# Osmotically-Inducible Protein Y and a Two-Helix Minibinder: A Case Study in Molecular Recognition

The target is osmotically-inducible protein Y from a Betaproteobacteria bacterium, possibly one domain of the full protein.

Target sequence: MTKTGDMVADSAITAKVKTAMLADSDVKGLQINVETVNGVVTLTGSVDNKSHIDKAMSLTKGIEGVKSVENKLTAKAG

Starting binder sequence: SEYLRRIERQLREDYADLSELRRLFDEAVNNGDDDLASSAASKIRDILDLIDMLEDMRREALREMAQ

The predicted pose of the binder on its target:
């Protein structure tokens, strides 16, 4: 895989993940940052609770091309 | 609404990605790189599908705001 092909694949993965989150009723209102490098997706941001973290992780793992997901989301107290 | 702004921002990013993918496809064809051309074509189809989905979500969000 060329360096250019890797960048194209990562960009498509990022777009798919972001769109899936916007489409999901549980997470669509959350500000979650998505970055993809070599098929590894990193999620950052602050969400309302742990169930939102679990949902965001599950959605991301289901996207074609994702090799692994790094969870850097934090849940607000409460 | 912030949700509508996020949808519209994602649409802008996807149209920009589409533009870059078309350039990559044309370059790959000109260079005879059939594997890269095929990969770019697949990603173009993926991005177009995402744009269609986002346009539907945008229409629904606008309808909800009109209520």
């Amino acid at each position: 895989m060329t360096k250019t092909g890797d960048m194209v694949a990562d960009s498509a993965i990022t777009a798919k993940v972001k769109t899936a989150m916007l489409a999901d009723s549980d997470v669509k209102g959350l500000q979650i940052n998505v970055e993809t490098v070599n098929g590894v997706v990193t999620l950052t941001g602050s969400v309302d609770n742990k169930s939102h973290i679990d949902k965001a992780m599950s959605l991301t793992k289901g996207i074609e091309g994702v090799k692994s997901v790094e969870n850097k989301l934090t849940a607000k107290a409460g | 609404s912030e949700y509508l702004r996020r949808i519209e921002r994602q649409l802008r990013e996807d149209y920009a990605d589409l533009s870059e993918l078309r350039r990559l496809f044309d370059e790959a064809v000109n260079n005879g790189d059939d594997d890269l051309a095929s990969s770019a074509a697949s990603k173009i189809r993926d991005i177009l599908d995402l744009i269609d989905m986002l346009e539907d979500m945008r229409r629904e969000a606008l309808r909800e705001m009109a209520q």

Every structure and every verdict on binding given here was computed from predicted models; nothing was measured at the bench.

Step 1. The first mutation was Q10T, on the binder's first helix. In the starting design, Gln10 packed against two helical residues of the target, Lys18 and Leu22. Computed binding did not change appreciably, and the starting design remained the incumbent. Thr10 rested on the same two residues. The likely reason is that threonine, though smaller, still offers a methyl group to Leu22 while staying polar enough to sit beside Lys18.

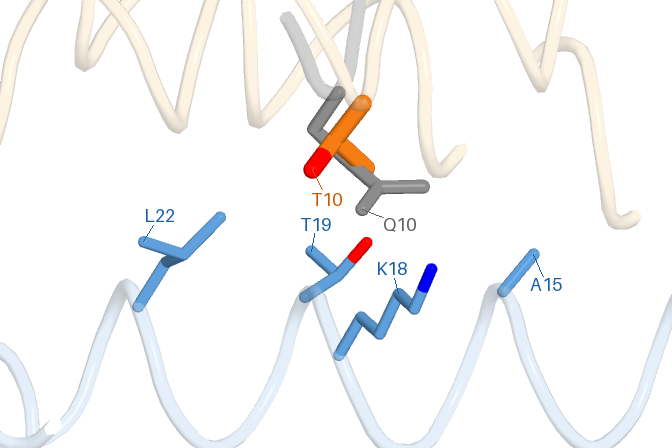
Close-up of Q10T, with the old side chain in gray, the new one in orange and the target's Ala15, Lys18, Thr19 and Leu22 in blue. Here and below, any dashes link polar atoms that lie close in one sampled model; the discussion ignores those that don't recur across predictions.

Step 2. Next came E2D, near the start of the binder's first helix. Glu2 made a hydrogen bond to Gln31, in a loop of the target. By the model, the mutant was about as likely to bind as the incumbent, which stayed in place. Asp2 only grazed Gln31, as might be expected of an acid with a shorter side chain. Two neighboring contacts also went: one of the hydrogen bonds from the binder's Arg6, to the backbone of target Gly29, and the packing of Gln10 on Leu22. None of this registered as a predicted loss.

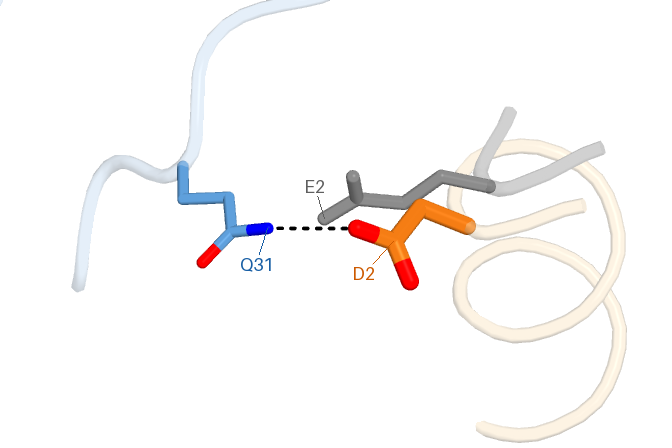
Close-up of E2D, showing the exchanged side chains near the target's Gln31.

Step 3. The same position was then changed by E2S, again replacing the glutamate that bonded to target Gln31. This mutation removed the negative charge as well as most of the side chain's length. The prediction was level with the incumbent once more, and nothing was carried forward. Ser2 had no lasting contact with the target, and Arg6 gave up its hydrogen bond to the backbone of Leu30. Taken with E2D, this suggests that the bond to Gln31 contributed little to the predicted affinity.

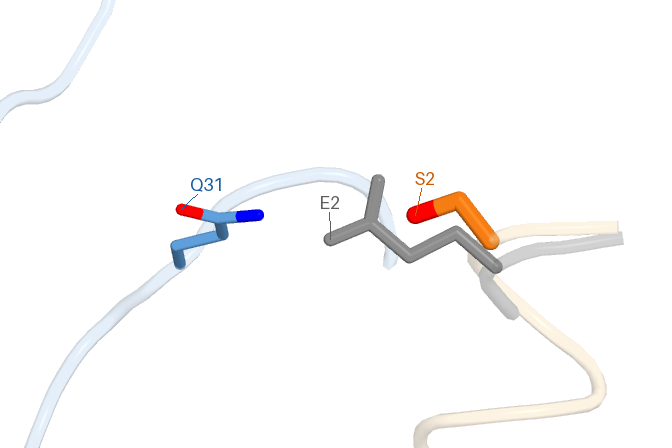
Close-up of E2S, showing the exchanged side chains near the target's Gln31.

Step 4. L24I exchanged one aliphatic side chain for another of equal size but different branching, further along the first helix. Leu24 packed on Thr4 and Val8, both in a helix of the target. The model gave a predicted gain, so the isoleucine was carried forward into a new incumbent. Ile24 kept its packing on Thr4, while the contact with Val8 was no longer counted. The contact list therefore does not explain the improvement; a better fit of the branched shape is possible, but only an inference.

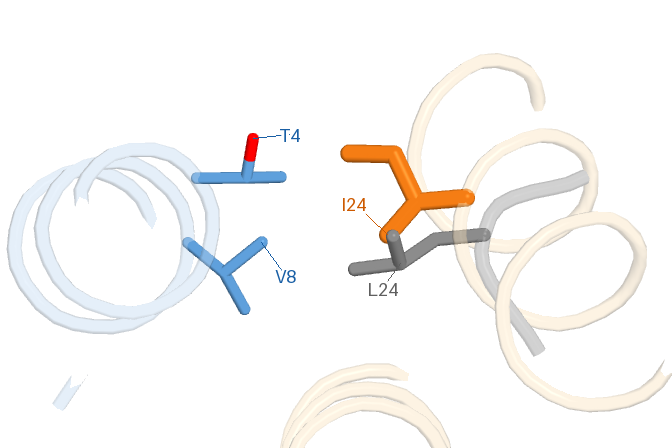
Close-up of L24I, showing the exchanged side chains beside the target's Thr4 and Val8.

Step 5. With Ile24 in place, E13Y was tried on the first helix. Glu13 formed a salt bridge with Lys18 of the target, and tyrosine put an aromatic ring where the negative charge had been. Computed binding went down sharply, and the incumbent kept its glutamate. Tyr13 made only slight contact with Lys18, and Arg6 lost its hydrogen bond to the backbone of Leu30. That second loss had also accompanied E2S, at no predicted cost, so the missing charge opposite Lys18 is the likelier cause.

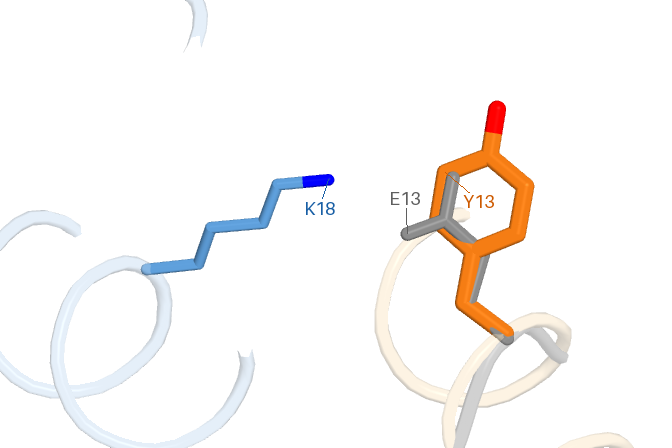
Close-up of E13Y, showing the exchanged side chains near the target's Lys18.

Step 6. I47V moved attention to the binder's second helix. Ile47 sat at the margin of the interface, lightly touching Ala15 on a target helix, and valine is shorter by a single carbon. The mutant was less likely to bind, by the model, and the isoleucine stayed. Val47 no longer held any steady contact with the target. The lost carbon may have left a small gap near Ala15, although so light a contact is a thin explanation for the drop.

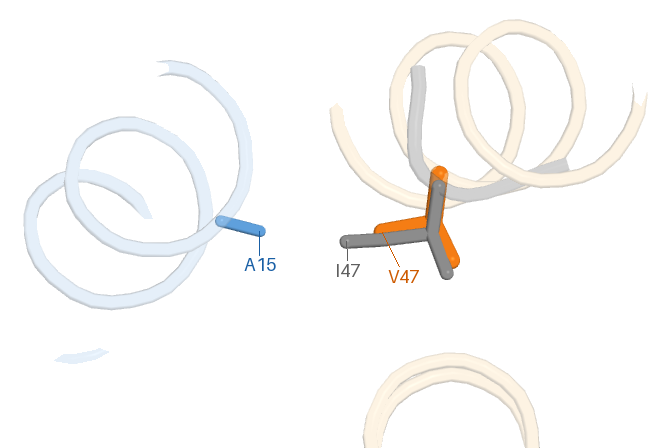
Close-up of I47V, showing the exchanged side chains near the target's Ala15.

Step 7. R6M replaced a long, charged side chain on the first helix with a nonpolar one. In the incumbent, Arg6 made hydrogen bonds to the backbone of Gly29 and Leu30 in a target loop, and packed against Gln31. Computed binding went up, and R6M joined L24I in the incumbent. Met6 gave up those hydrogen bonds and packed instead on Leu22 and Gly29. A plausible reading is that an uncharged, flexible side chain suits the greasy surface of Leu22, and that this outweighed the lost polar contacts.

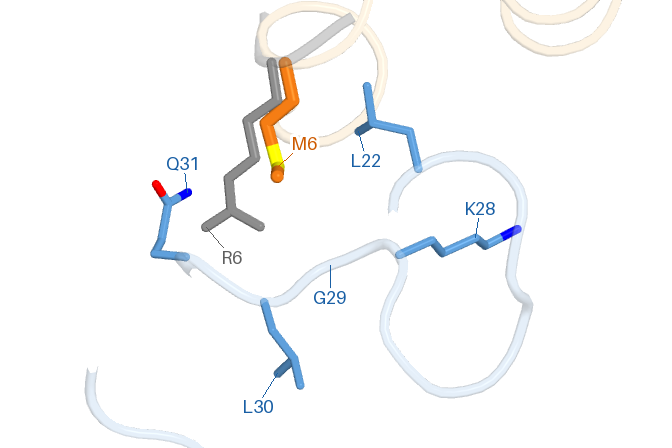
Close-up of R6M, showing the exchanged side chains among the target's Leu22, Lys28, Gly29, Leu30 and Gln31.

Step 8. K43N fell on the second helix, where Lys43 lay across three target residues, Val8, Ala9 and Ala12. The contact was with small, nonpolar side chains, so it was the carbon chain of the lysine that mattered there, more than its charge. The outcome was a large predicted loss, and the lysine was retained. With Asn43, the model could no longer place the binder on the target with any assurance, so no new contacts can be read. Asparagine is probably too short and too polar to cover this patch.

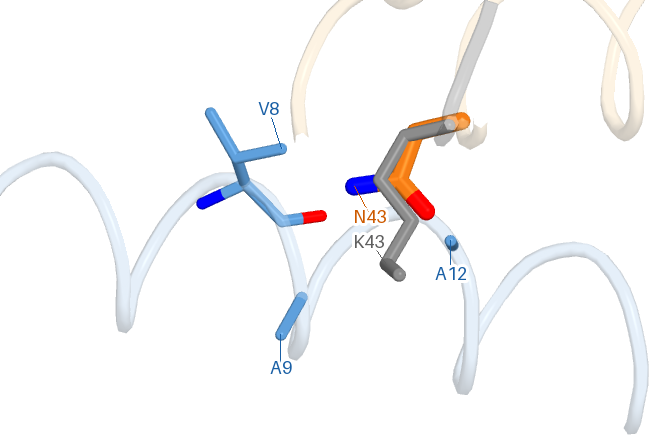
Close-up of K43N, showing the exchanged side chains beside the target's Val8, Ala9 and Ala12.

Step 9. L50M affected another residue of the second helix. Leu50 packed on Ala15, Lys16 and Thr19, a stretch of target helix. Methionine is also nonpolar and of similar size, but it is unbranched and more flexible. The mutant was far less likely to bind, by the model, and the incumbent was unchanged. The predicted complex lost its definition, leaving no dependable contacts for Met50. The position may need leucine's compact, branched shape, though the contacts alone cannot show why so mild a change cost so much.

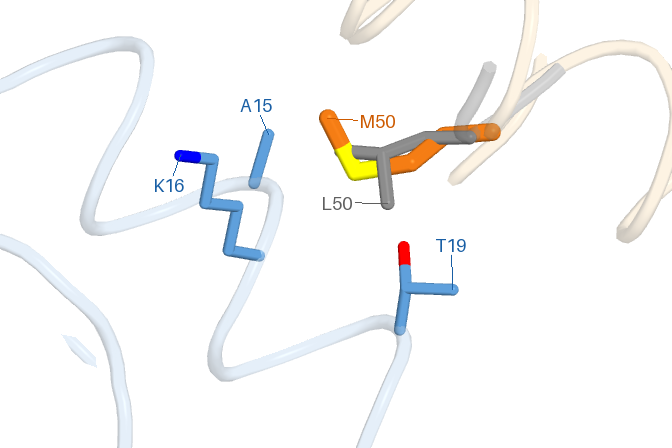
Close-up of L50M, showing the exchanged side chains beside the target's Ala15, Lys16 and Thr19.

Step 10. S39E introduced a longer, negatively charged side chain on the second helix. Ser39 had made only light contact with Gly5 and Val8 of the target. The model returned a predicted gain, and the glutamate was added to L24I and R6M in the incumbent. Glu39 packed on Met1, at the very beginning of the target chain. The extra length probably allowed it to reach a residue that serine could not.

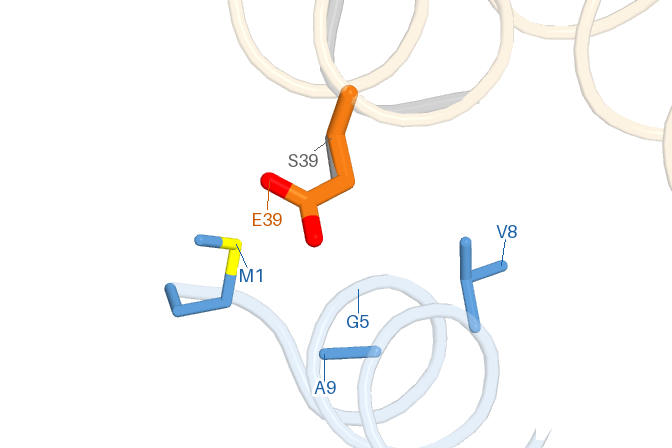
Close-up of S39E, showing the exchanged side chains near the target's Met1, Gly5, Val8 and Ala9.

Step 11. K43N was then tested again, now in the presence of Glu39. Lys43 still packed on target Val8, Ala9 and Ala12, as it had before. Computed binding again dropped steeply, and Lys43 stayed. As in the earlier test, the model did not settle on a clear arrangement of the two proteins. The repeat shows that the new glutamate did not make up for the lysine, which fits the view that this patch needs a long side chain to cover it.

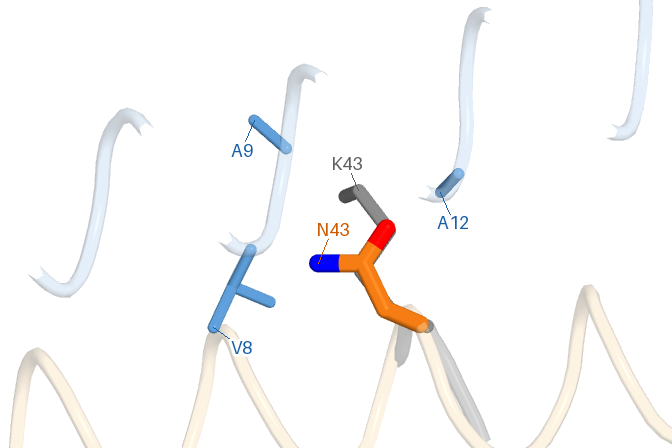
Close-up of K43N on the design carrying Glu39, with the target's Val8, Ala9 and Ala12 drawn.

Step 12. M57L lay toward the far end of the second helix. Met57 packed on Leu22 and Ala23 of the target, and leucine offered a different nonpolar shape of similar size. There was no meaningful shift in the prediction, so the methionine was kept. Leu57 packed on the same two residues. Either side chain appears able to supply the nonpolar surface wanted here, in contrast to the strict behavior of position 50.

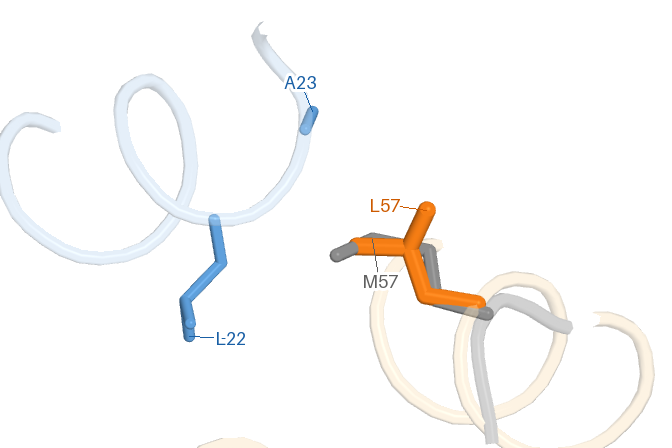
Close-up of M57L, showing the exchanged side chains beside the target's Leu22 and Ala23.

Step 13. E60R reversed a charge on the second helix, at a residue with no steady contact with the target. The prediction stayed level, and the incumbent stood. Arg60 did not reach the target either, which agrees with the neutral result. Elsewhere, the packing of Glu39 on target Met1 disappeared from the model, yet without a predicted penalty. That contact may therefore be only part of the reason for the gain seen with S39E.

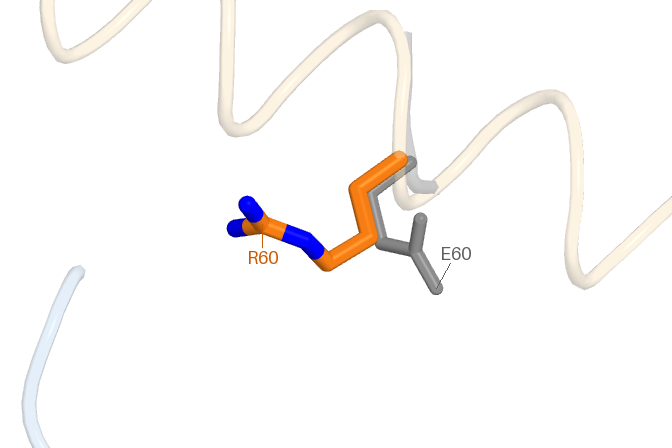
Close-up of E60R, where no target residue lies close enough to be drawn.

Step 14. I24K returned to the first helix and to a position already altered once. Ile24 now packed on both Thr4 and Val8 of the target, and lysine replaced its nonpolar surface with a long, positively charged chain. The result was a severe predicted loss, and the isoleucine remained. Lys24 kept contact with Val8 but not Thr4. Two contacts from the second helix also vanished, Leu36 on Thr4 and Glu39 on Met1. A charge placed in a largely nonpolar contact is the probable cause.

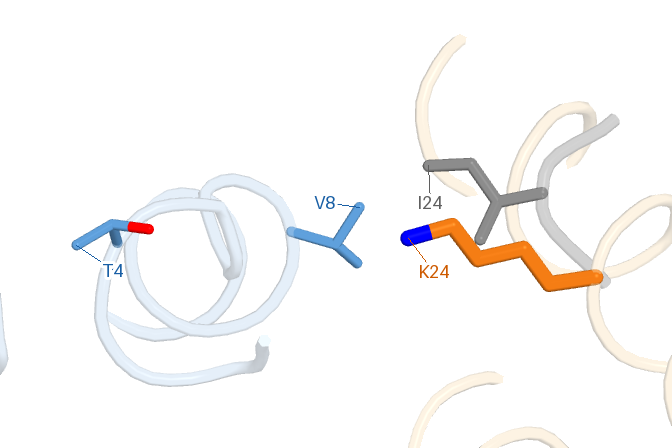
Close-up of I24K, showing the exchanged side chains beside the target's Thr4 and Val8.

Step 15. L50M was repeated on the incumbent that now carried Met6 and Glu39. Leu50 held the same packing on target Ala15, Lys16 and Thr19. The mutant was again much less likely to bind, by the model, and leucine was kept. Once more the binder had no clearly defined position on the target. Because the two tests differed in background but agreed in outcome, the demand for leucine over methionine seems to belong to the site itself.

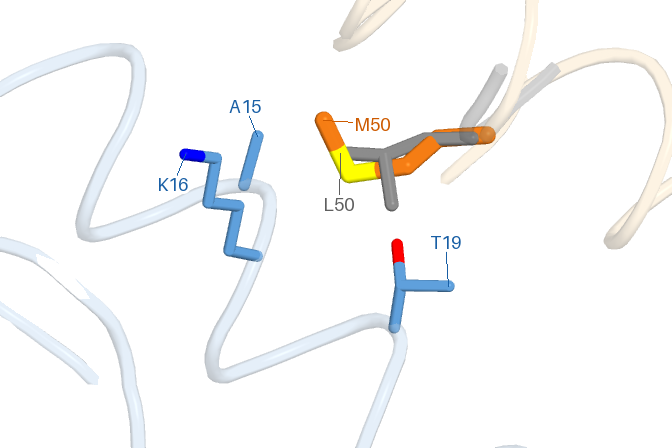
Close-up of L50M on the design carrying Glu39, with the target's Ala15, Lys16 and Thr19 drawn.

Step 16. L36F put an aromatic ring near the start of the second helix. Leu36 packed on Thr4 of the target. Computed binding fell heavily, and the leucine was retained. Phe36 actually touched more of the target, packing on Gly5 as well as Thr4. A longer list of contacts thus did not mean a better prediction; the larger, rigid ring may have crowded its surroundings, but the contacts do not prove it.

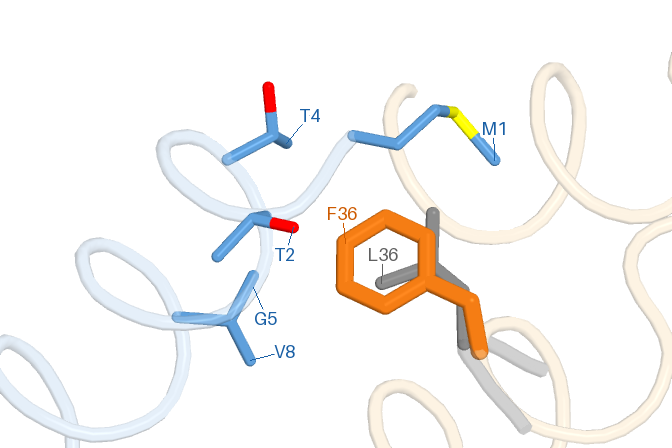
Close-up of L36F, showing the exchanged side chains among the target's Met1, Thr2, Thr4, Gly5 and Val8.

Step 17. L50W placed the bulkiest natural side chain at position 50, in place of the leucine that packed on target Ala15, Lys16 and Thr19. There was a large predicted loss, and the incumbent did not change. The model again failed to fix the binder in a definite place. Since slender methionine and broad tryptophan both fared badly, nonpolar character alone does not seem to be enough here; size and shape probably matter too.

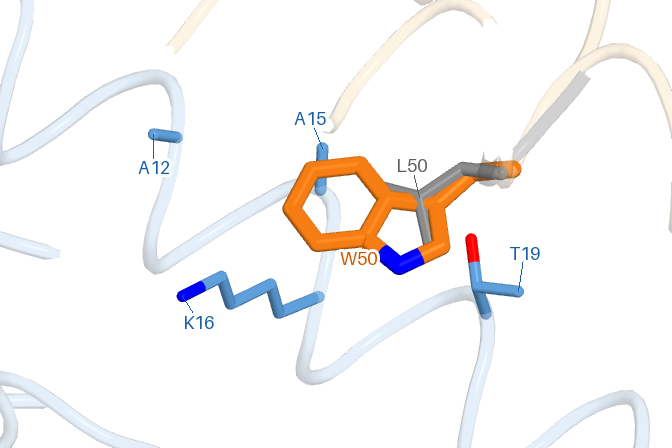
Close-up of L50W, showing the exchanged side chains beside the target's Ala12, Ala15, Lys16 and Thr19.

Step 18. E39D kept the negative charge at position 39 but shortened the side chain by one carbon. Glu39 packed on Met1 of the target. The computed outcome was much poorer, and the glutamate stayed. Asp39 made only a faint contact with Gly5 and none with Met1. Reach is therefore the likely difference, since the charge was the same. Yet the Met1 contact had also gone missing with E60R, harmlessly, so its loss cannot be the whole explanation.

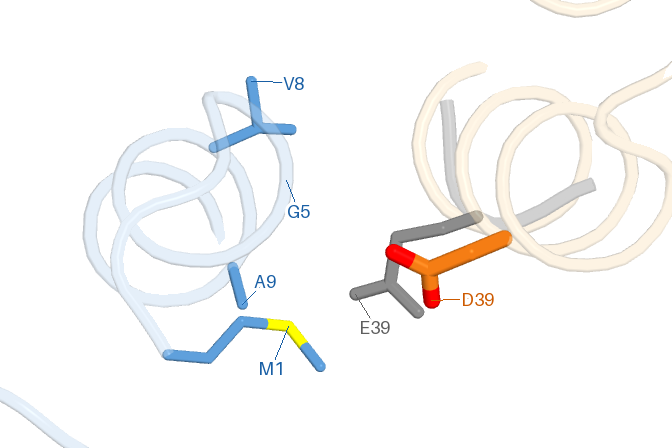
Close-up of E39D, showing the exchanged side chains near the target's Met1, Gly5, Val8 and Ala9.

The overall best was the incumbent established at step 10, which combined L24I, R6M and S39E. It was far more likely to bind than the starting design, by the model.

Final binder sequence: SEYLRMIERQLREDYADLSELRRIFDEAVNNGDDDLASEAASKIRDILDLIDMLEDMRREALREMAQ

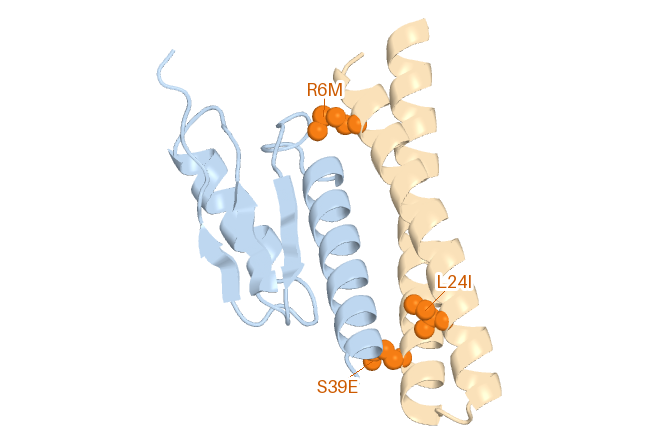
The whole final complex, with the target in pale blue, the binder in pale orange and the side chains that differ from the start as orange spheres.

What does this target want from a binder? The predictions favor two helices that lay mostly nonpolar side chains along the target's helices, with charge only where it has a partner. The strictest position was 50, where leucine was preferred to both methionine and tryptophan against Ala15, Lys16 and Thr19. Position 43 favored lysine, whose long chain covers Val8, Ala9 and Ala12, over the short, polar asparagine. Near Thr4 and Val8, position 24 favored isoleucine over leucine, and strongly over lysine, while position 36 favored leucine over the bulkier phenylalanine. Position 47 favored isoleucine over valine.

Charge needs more care. At position 13, a glutamate facing Lys18 was much preferred to tyrosine. At position 6, methionine against Leu22 and Gly29 was preferred to an arginine with several hydrogen bonds, so polar contacts with the loop are not automatically worth keeping. Position 39 favored glutamate over serine and aspartate, although contact with Met1 explains this only in part.

Other positions were tolerant: 2, 10, 57 and 60 each accepted the changes tried without a clear effect. Tyr3, Asp17, Leu21, Asp46 and Leu54 also touch the target in the final model, but none was varied, so their importance remains open. The predictions advise against shortening the side chains at 39 and 43, adding bulk at 36 or 50, placing a positive charge at 24, or judging a mutation by its number of contacts alone.